The target is a methyltransferase small domain-containing protein from unclassified Theionarchaea.

Target sequence: MLTIHTDPGVYGPEDDTFLLLEALRNEEFSGEGLEIGVGTGFIALNVCHHFKKVTGVDINPRAVELAVTNAHVNHIENVHFFESDLFSRVDGIFDVIICNPPYVPADENVVSVEDVAYHGGEDGRQVIDKFLVQFPQYLAPAGKVYLLQSSLSGIEKTVHTLKKMGFSSVIIARQKLFFEELVVFKIKEEE

Starting nanobody, numbered sequentially like the target: QVQLQESGGGLVQAGGSLRLSCATSTHILSISAMAWFRQAPGKEREFVAVLSRRGGITDYANSVKNRFTISRDNAKNTVYLQMNSLKPEDTAVYYCAAETRSYSGGEINYYLNWGQGTQVTVSS

In silico complex, binder last:
């Protein structure tokens, strides 16, 4: 249905991307959407018809260019893509926030732009922890967050951190790989 | 099928360091995880370290934590195992493994492709 061009310098759709999309297809959305780590635009472009507008950001400017191209190719106009390190250049409040870390800020040990997309820090939590601290400022009342995470990067730590922040989390999708399990969290503010 | 070639094994004194390499025939970013296993004489093959494609997410066997580091060089399609503070009990054949997938009958299956191994011997 959608035509998604790929580029070796941009993290393309993979097992994690497909798991996240499948989880989002079962959800009801409206209002403003935000994707942190937009990549090729695969997620944003597949879900944008549920939203008034979807904002997508990426630290990799090649990803932003590619996502814009993919929106144009598919005649999609209700998206806005730009470069940002997580929320650093994001303004506004969003009804839905979507994140698939291994989206990682630039690290002095990163060898290439592709490595930035794959680098998650020593324990795999560098991006996750920064995301968790920042997202509440951008979440609308009754808003929801969808976060993809590997079992190798501390599932229990994420649940504990969210609970401490006043947020509930439910795993709404899983996929078992050989060395890890991928999960999708649905996160919302507790009553 | 992914082909793997290990190198860098050899004889080293206890407390020394060694770096193993594993070259892949396929673009390394198309491989969902790369791992190292080892097999000492008379023992079963055991897990050592894994690196997920997902941005440096790693795991290590307890016996090697803080001494071994798995890493990769995407441009060279190569995974490394840096082994520091080596002990005689680290003596083994070290195998590289790639988690790959196949699509068959509408299902995705995950399996490991193995290299032929490289010998590491740590003398006391």
């Amino acid at each position: 249905m959608l035509t998604i061009h790929t580029d070796p310098g941009v993290y393309g759709p993979e097992d994690d991307t497909f798991l996240l999309l499948e989880a989002l297809r079962n959800e009801e959305f409206s209002g403003e959407g935000l994707e942190i780590g937009v990549g090729t635009g695969f997620i944003a472009l597949n879900v944008c018809h549920h939203f008034k507008k979807v904002t997508g950001v990426d630290i990799n400017p090649r990803a932003v260019e590619l996502a814009v191209t993919n929106a144009h190719v598919n005649h999609i106009e209700n998206v806005h893509f730009f470069e940002s390190d997580l929320f650093s250049r994001v303004d506004g409040i969003f009804d839905v926030i979507i994140c698939n870390p291994p989206y990682v800020p630039a690290d002095e040990n990163v060898v290439s732009v592709e490595d930035v997309a794959y680098h998650g820090g020593e324990d795999g939590r560098q991006v996750i922890d920064k995301f968790l601290v920042q997202f509440p400022q951008y979440l609308a009342p009754a808003g929801k967050v969808y976060l993809l995470q590997s079992s190798l990067s501390g599932i229990e730590k994420t649940v504990h951190t969210l609970k401490k922040m006043g947020f509930s989390s439910v795993i709404i999708a899983r996929q078992k790989l050989f060395f890890e399990e991928l999960v999708v969290f649905k996160i919302k503010e507790e009553e | 099928q992914v082909q793997l070639q290990e190198s860098g094994g050899g004889l080293v004194q206890a407390g020394g360091s060694l770096r193993l390499s594993c070259a892949t025939s396929t673009h390394i970013l198309s491989i969902s995880a790369m791992a190292w296993f080892r097999q000492a004489p008379g023992k079963e093959r055991e897990f050592v370290a894994v690196l997920s494609r997902r941005g440096g997410i790693t795991d290590y066997a307890n016996s090697v934590k803080n001494r071994f580091t798995i890493s990769r060089d995407n441009a060279k399609n190569t995974v490394y195992l840096q082994m520091n503070s080596l002990k005689p009990e680290d003596t083994a054949v070290y195998y590289c493994a790639a988690e790959t997938r196949s699509y068959s009958g509408g299902e995705i299956n995950y399996y490991l492709n193995w290299g032929q191994g490289t010998q590491v011997t740590v003398s006391s």

Every structure and binding outcome here is a computed prediction, and none has been measured.

## Variant 1: positions 30 and 107

The binder's serine 30, in CDR1, changes to arginine, and glutamate 107, in CDR3, to threonine. Neither original residue touches the target steadily. The predictions suggest that these edits may render the binder less potent than the starting design.

The variant has no reliable pose, and the original contacts do not explain why. The starting sequence remains the working design.

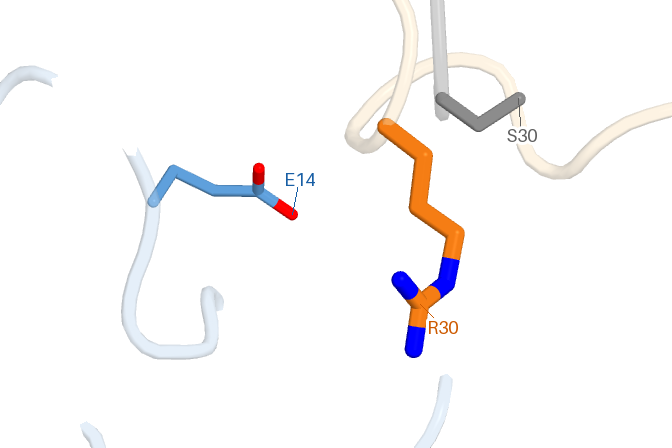
Serine 30 to arginine near target Glu14, with the old side chain gray, the new one orange and target residues blue, as in all close-ups. Throughout, dashed lines are the polar contacts of just the one model drawn; the description keeps to bonds found in a majority of the models.

## Variant 2: position 50

The edit is valine 50 to phenylalanine, in CDR2. Val50 packs against target Phe179, as do the binder's Ala33, Ala35, Phe37 and Phe47. The modelled verdict is a much worse binder.

No convincing pose emerges, and the edit is dropped. The binder already surrounds Phe179 closely, so another ring probably takes up space that the target's ring needs.

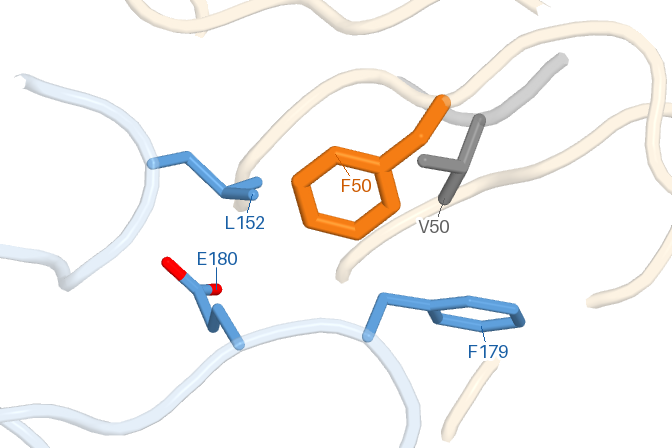
Valine 50 to phenylalanine, with target Leu152, Phe179 and Glu180.

## Variant 3: positions 29 and 112

Leucine 29 changes to isoleucine in CDR1, and leucine 112 to serine in CDR3. Leu29 rests on target Tyr118, and Leu112 on target Phe178 and Phe179. Introducing these edits greatly decreases predicted affinity.

The complex is too uncertain to show new contacts. A small, polar serine would cover two aromatic rings poorly, but the pairing leaves either edit open to blame. Both are discarded.

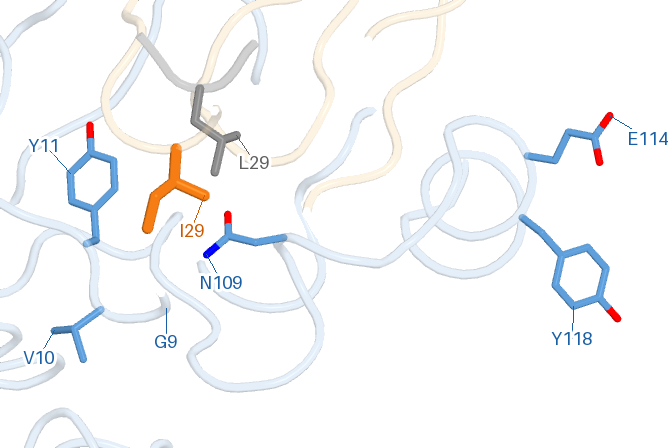
Leucine 29 to isoleucine, with target Tyr11, Glu114 and Tyr118.

## Variant 4: positions 52 and 59

In CDR2, serine 52 changes to glutamate and aspartate 59 to tyrosine. Ser52 hydrogen-bonds to target Glu180, while Asp59 lies against target Leu152. This variant is predicted to bind less strongly than the working design.

It finds no dependable pose and is set aside. Replacing a hydrogen-bond donor with a negative charge beside Glu180 could cause repulsion, although the bulky tyrosine may also contribute.

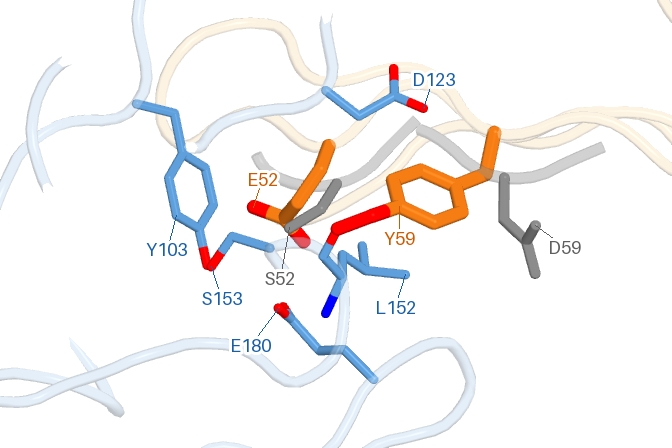
Serine 52 to glutamate and aspartate 59 to tyrosine, with target Leu152, Ser153 and Glu180.

## Variant 5: positions 54 and 55

Also in CDR2, arginine 54 changes to leucine and glycine 55 to threonine. Arg54 forms a salt bridge with target Asp16, hydrogen-bonds to Asn100 and the Pro101 backbone, and packs on Pro102. Gly55 only grazes target Pro102 and Tyr118. These edits are expected to make the binder less potent.

The pose is unresolved, and neither edit is kept. Leucine cannot supply arginine's polar bonds, and losing glycine may also restrict the loop.

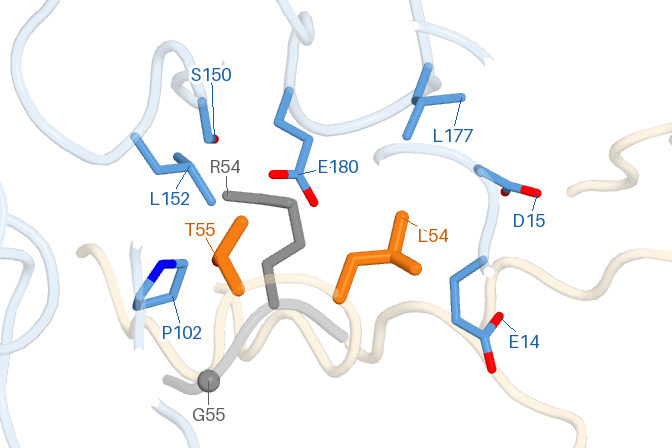
Arginine 54 to leucine and glycine 55 to threonine, with target Glu14, Asp15, Pro102 and Glu180.

## Variant 6: positions 35 and 55

Alanine 35, in CDR1, changes to tryptophan, and glycine 55 to glutamine. Ala35 sits against target Phe179, while Gly55 brushes target Pro102 and Tyr118. The computed assessment of this pair is a worse binder.

No trustworthy pose results, and the working design stands. Tryptophan may crowd Phe179, or position 55 may have little room for a side chain.

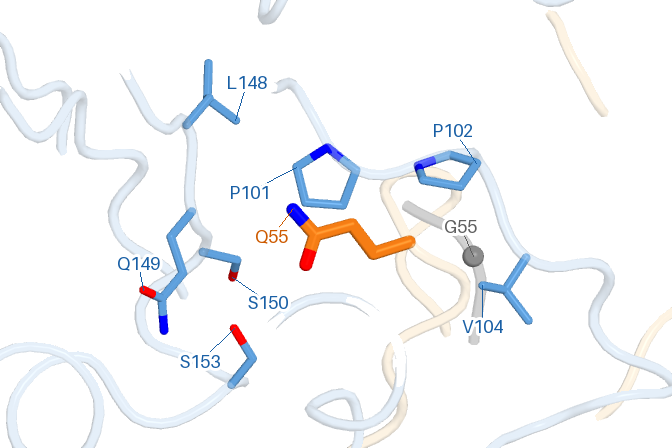
Glycine 55 to glutamine, with target Pro101, Pro102 and Val104.

## Variant 7: positions 29 and 54

Leucine 29 changes to phenylalanine and arginine 54 to leucine. Leu29 packs on target Tyr118, and Arg54 links target Asp16 with the stretch from Asn100 to Pro102. Introducing the pair lowers modelled affinity.

The binder cannot be placed with confidence, so the edits are dropped. Leu54 has now fared poorly with two different partners, which points toward the lost arginine without isolating it.

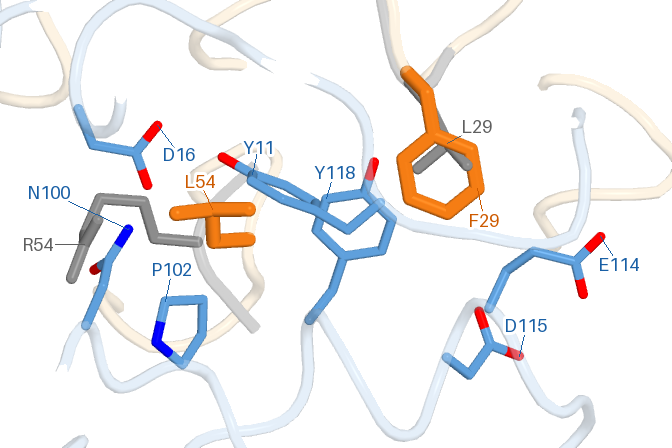
Arginine 54 to leucine and leucine 29 to phenylalanine, laid onto the earlier design's pose, with target Asp16, Asn100 and Tyr118.

## Variant 8: positions 54 and 112

Arginine 54 changes to glutamine and leucine 112 to methionine. The arginine pairs with target Asp16 and bonds to Asn100 and Pro101, while the leucine covers target Phe178 and Phe179. The variant is expected to bind less strongly.

Its pose is uncertain, and it is not retained. Glutamine can donate hydrogen bonds but lacks arginine's charge and reach. Methionine is hydrophobic but may fit the rings less well than leucine.

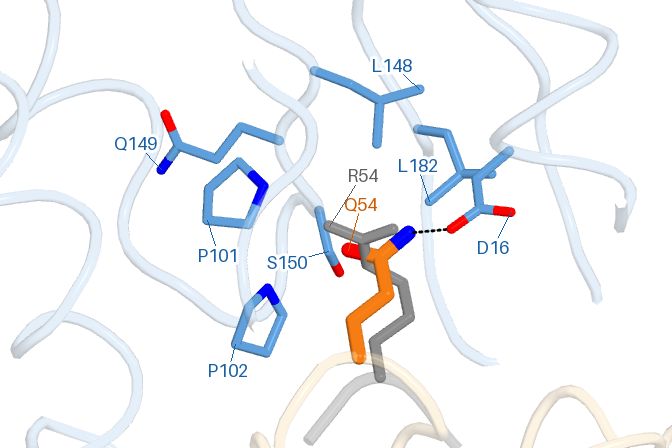
Arginine 54 to glutamine, with target Asp16, Pro101 and Pro102.

## Variant 9: positions 54 and 99

Arginine 54 changes to valine, as does glutamate 99 in CDR3. Arg54 holds the polar network around target Asp16. Glu99 packs along target Leu177, Phe178 and Phe179 and hydrogen-bonds to the Phe178 backbone. According to the predictions, these edits may render the binder far less potent.

No credible pose is found, and both are discarded. Short, nonpolar valines would give up side-chain bonds at two separate patches, which may explain the size of the loss.

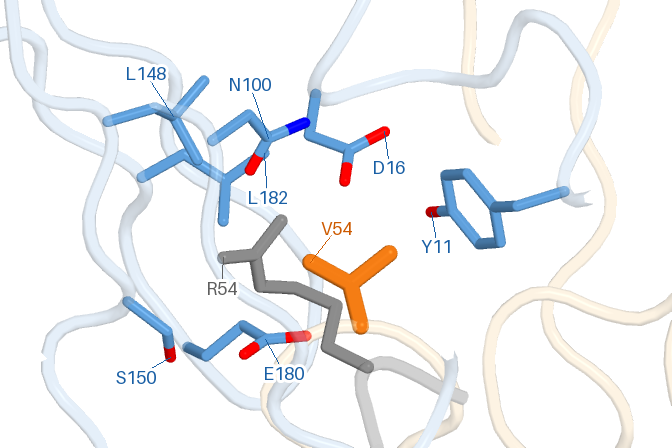
Arginine 54 to valine, with target Tyr11, Asp16 and Asn100.

## Variant 10: positions 32 and 111

Serine 32 changes to valine in CDR1, and tyrosine 111 to lysine in CDR3. Ser32 lightly touches target Glu180, and Tyr111 has no steady contact. The modelled result is a better binder, and it becomes the working design.

Val32 grazes target Asp15 and Leu177, and Lys111 grazes target Phe178. The pose shifts: the binder's Arg53 gains a salt bridge with target Asp15, while Arg54 loses its bond to the target's Pro101 backbone. The benefit may come from this repositioning, and neither edit can claim it alone.

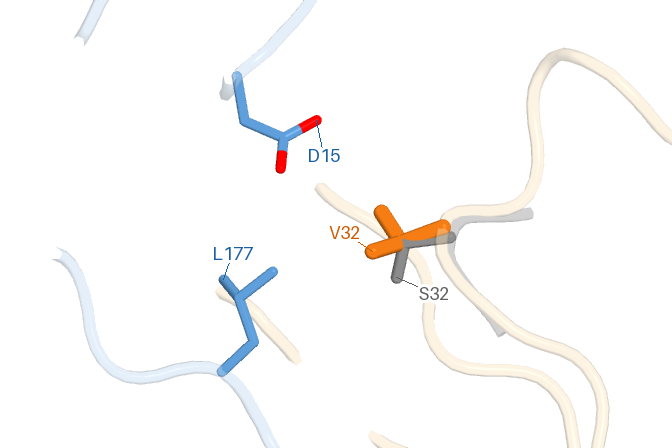
Serine 32 to valine, with target Asp15 and Leu177.

## Variant 11: position 112

The edit is leucine 112 to tryptophan, at a residue that packs against target Phe178 and Phe179. Introducing it sharply decreases predicted affinity relative to the working design.

The variant has no reliable pose, so leucine stays. Here the position is tested alone, and tryptophan is probably too large. The earlier serine and methionine variants are also consistent with a site that prefers leucine's size and shape.

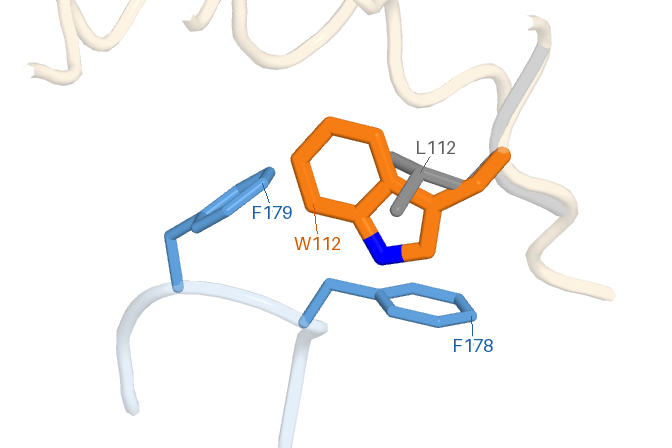
Leucine 112 to tryptophan, laid onto the earlier design's pose, with target Phe178 and Phe179.

## Variant 12: positions 57 and 103

The binder's isoleucine 57 changes to proline in CDR2, and its tyrosine 103 to lysine in CDR3. Ile57 packs on target Leu152, while the tyrosine makes no lasting contact. This variant is predicted to bind more strongly, and both edits join the working design.

Pro57 keeps the Leu152 contact and adds target Ser150, while Lys103 makes no steady contact. Proline may stiffen the loop, and lysine may suit the target's acidic surface from a distance, but their effects cannot be separated.

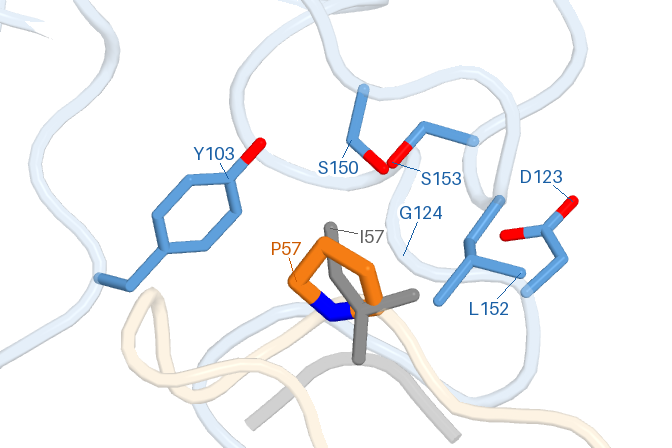
Isoleucine 57 to proline, with target Ser150, Leu152 and Ser153.

## Variant 13: position 104

Serine 104, a CDR3 residue with no steady target contact, changes to aspartate. The edit is expected to leave the binder about equally potent.

Asp104 also stays clear of the target, so its charge probably faces solvent and matters little. The working design keeps serine.

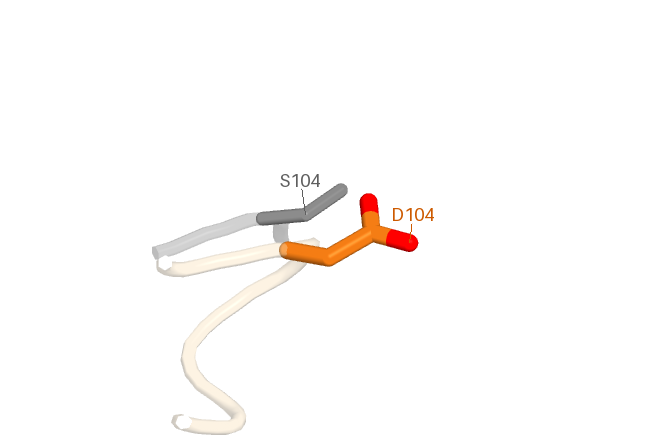
Serine 104 to aspartate, with no target residue close enough to be drawn.

## Variant 14: position 32

The edit is valine 32 to tryptophan. In the working design, Val32 makes only glancing contact with target Asp15, Leu177 and Glu180. The computed verdict is a worse binder.

Trp32 packs on target Asp16 and Leu177 and hydrogen-bonds to Glu180, and the binder's Thr69 now meets target Val116. However, Arg53 loses its salt bridge with target Asp15. The large ring may disturb that charge pairing at a cost its own contacts do not repay. Valine stays.

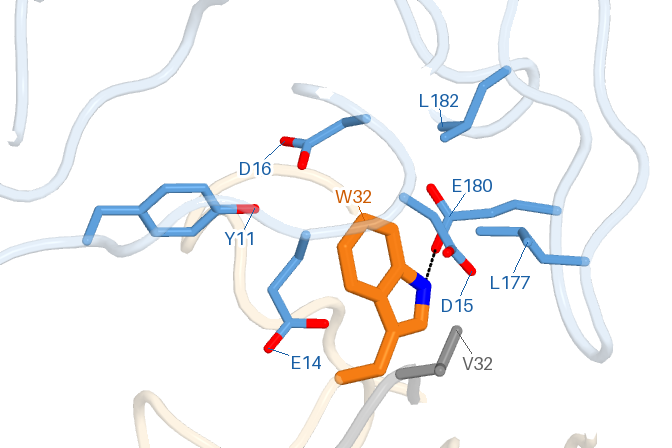
Valine 32 to tryptophan, with target Asp15, Asp16, Leu177 and Glu180.

## Variant 15: position 29

Leucine 29, which by now only brushes target Glu14, changes to glutamine. Introducing this edit leaves modelled affinity essentially unchanged.

Gln29 grazes target Pro8, and the binder's Arg53 loses a hydrogen bond to target Tyr11 with little apparent cost. Position 29 seems peripheral in this pose, and leucine is retained.

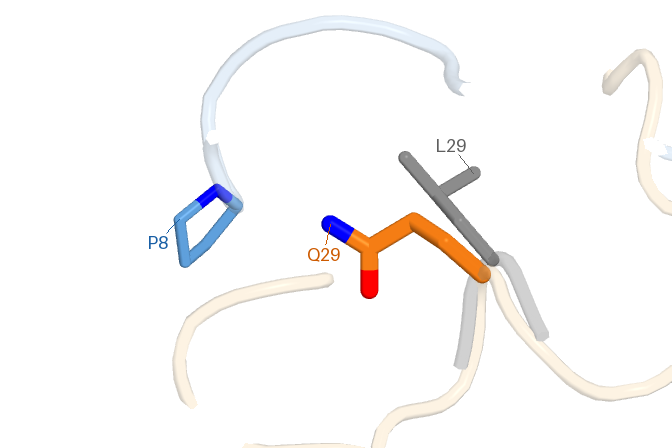
Leucine 29 to glutamine, with target Pro8.

## Variant 16: position 101

Arginine 101, in CDR3, changes to phenylalanine. In the working design, Arg101 forms a salt bridge with target Asp15. The variant is predicted to bind much more strongly, and it becomes the working design.

Phe101 packs on target Glu14, Asp15 and Phe18. The binder's Lys103 now also reaches Phe18, and Glu99 gains packing on target Leu177, though it sits near the like charge of target Glu180. Pro57 loses its contact with target Ser150, and Tyr110 its hydrogen bond to target Gln175. Burying surface around Phe18 probably outweighs these costs, especially as Arg53 already supplies a partner for Asp15.

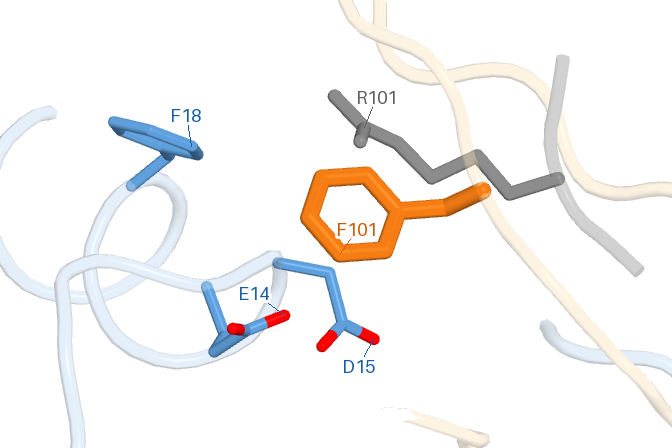
Arginine 101 to phenylalanine, with target Glu14, Asp15 and Phe18.

## What the target wants

The best design carries serine 32 to valine, isoleucine 57 to proline, arginine 101 to phenylalanine, tyrosine 103 to lysine and tyrosine 111 to lysine. Its predicted binding is far better than that of the start, and its interface is modelled with confidence.

Final sequence: QVQLQESGGGLVQAGGSLRLSCATSTHILSIVAMAWFRQAPGKEREFVAVLSRRGGPTDYANSVKNRFTISRDNAKNTVYLQMNSLKPEDTAVYYCAAETFSKSGGEINYKLNWGQGTQVTVSS

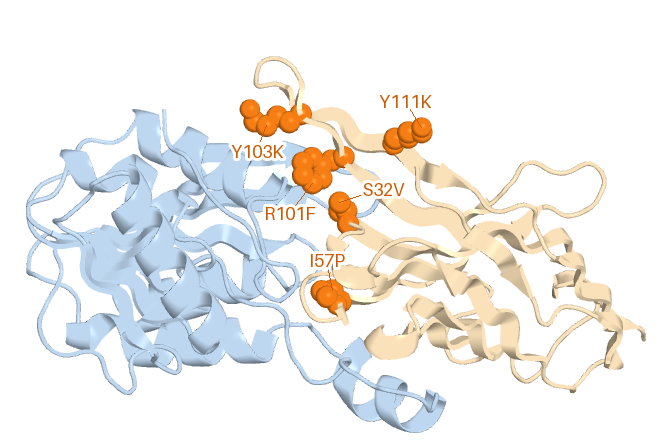
The whole final complex, with the target pale blue, the binder pale orange and the side chains that differ from the start as orange spheres.

The predictions favor a snug hydrophobic seat for target Phe179, built from the binder's Ala35, Phe37, Phe47, Val50 and Leu112. Leu112 also covers target Phe178, while Glu99 and Tyr110 lie along target Leu177 and Phe178.

At the target's acidic residues, they favor positive charges and hydrogen-bond donors from CDR2: Arg53 for Glu14 and Asp15, Arg54 for Asp16 and nearby Asn100, and Ser52 for Glu180. Every variant lacking Arg54 fares worse, although each carries a second edit. Beside target Phe18, an aromatic ring at binder position 101 is strongly preferred to arginine, with Lys103 and Ile108 packing alongside. A modest side chain such as valine suits binder position 32, and proline at 57 sits well on target Leu152.

The predictions argue most clearly against large rings at binder positions 50 and 112, and also against tryptophan at 32. Paired edits suggest caution with bulk at 35, a negative charge at 52, and replacing Gly55 or Glu99.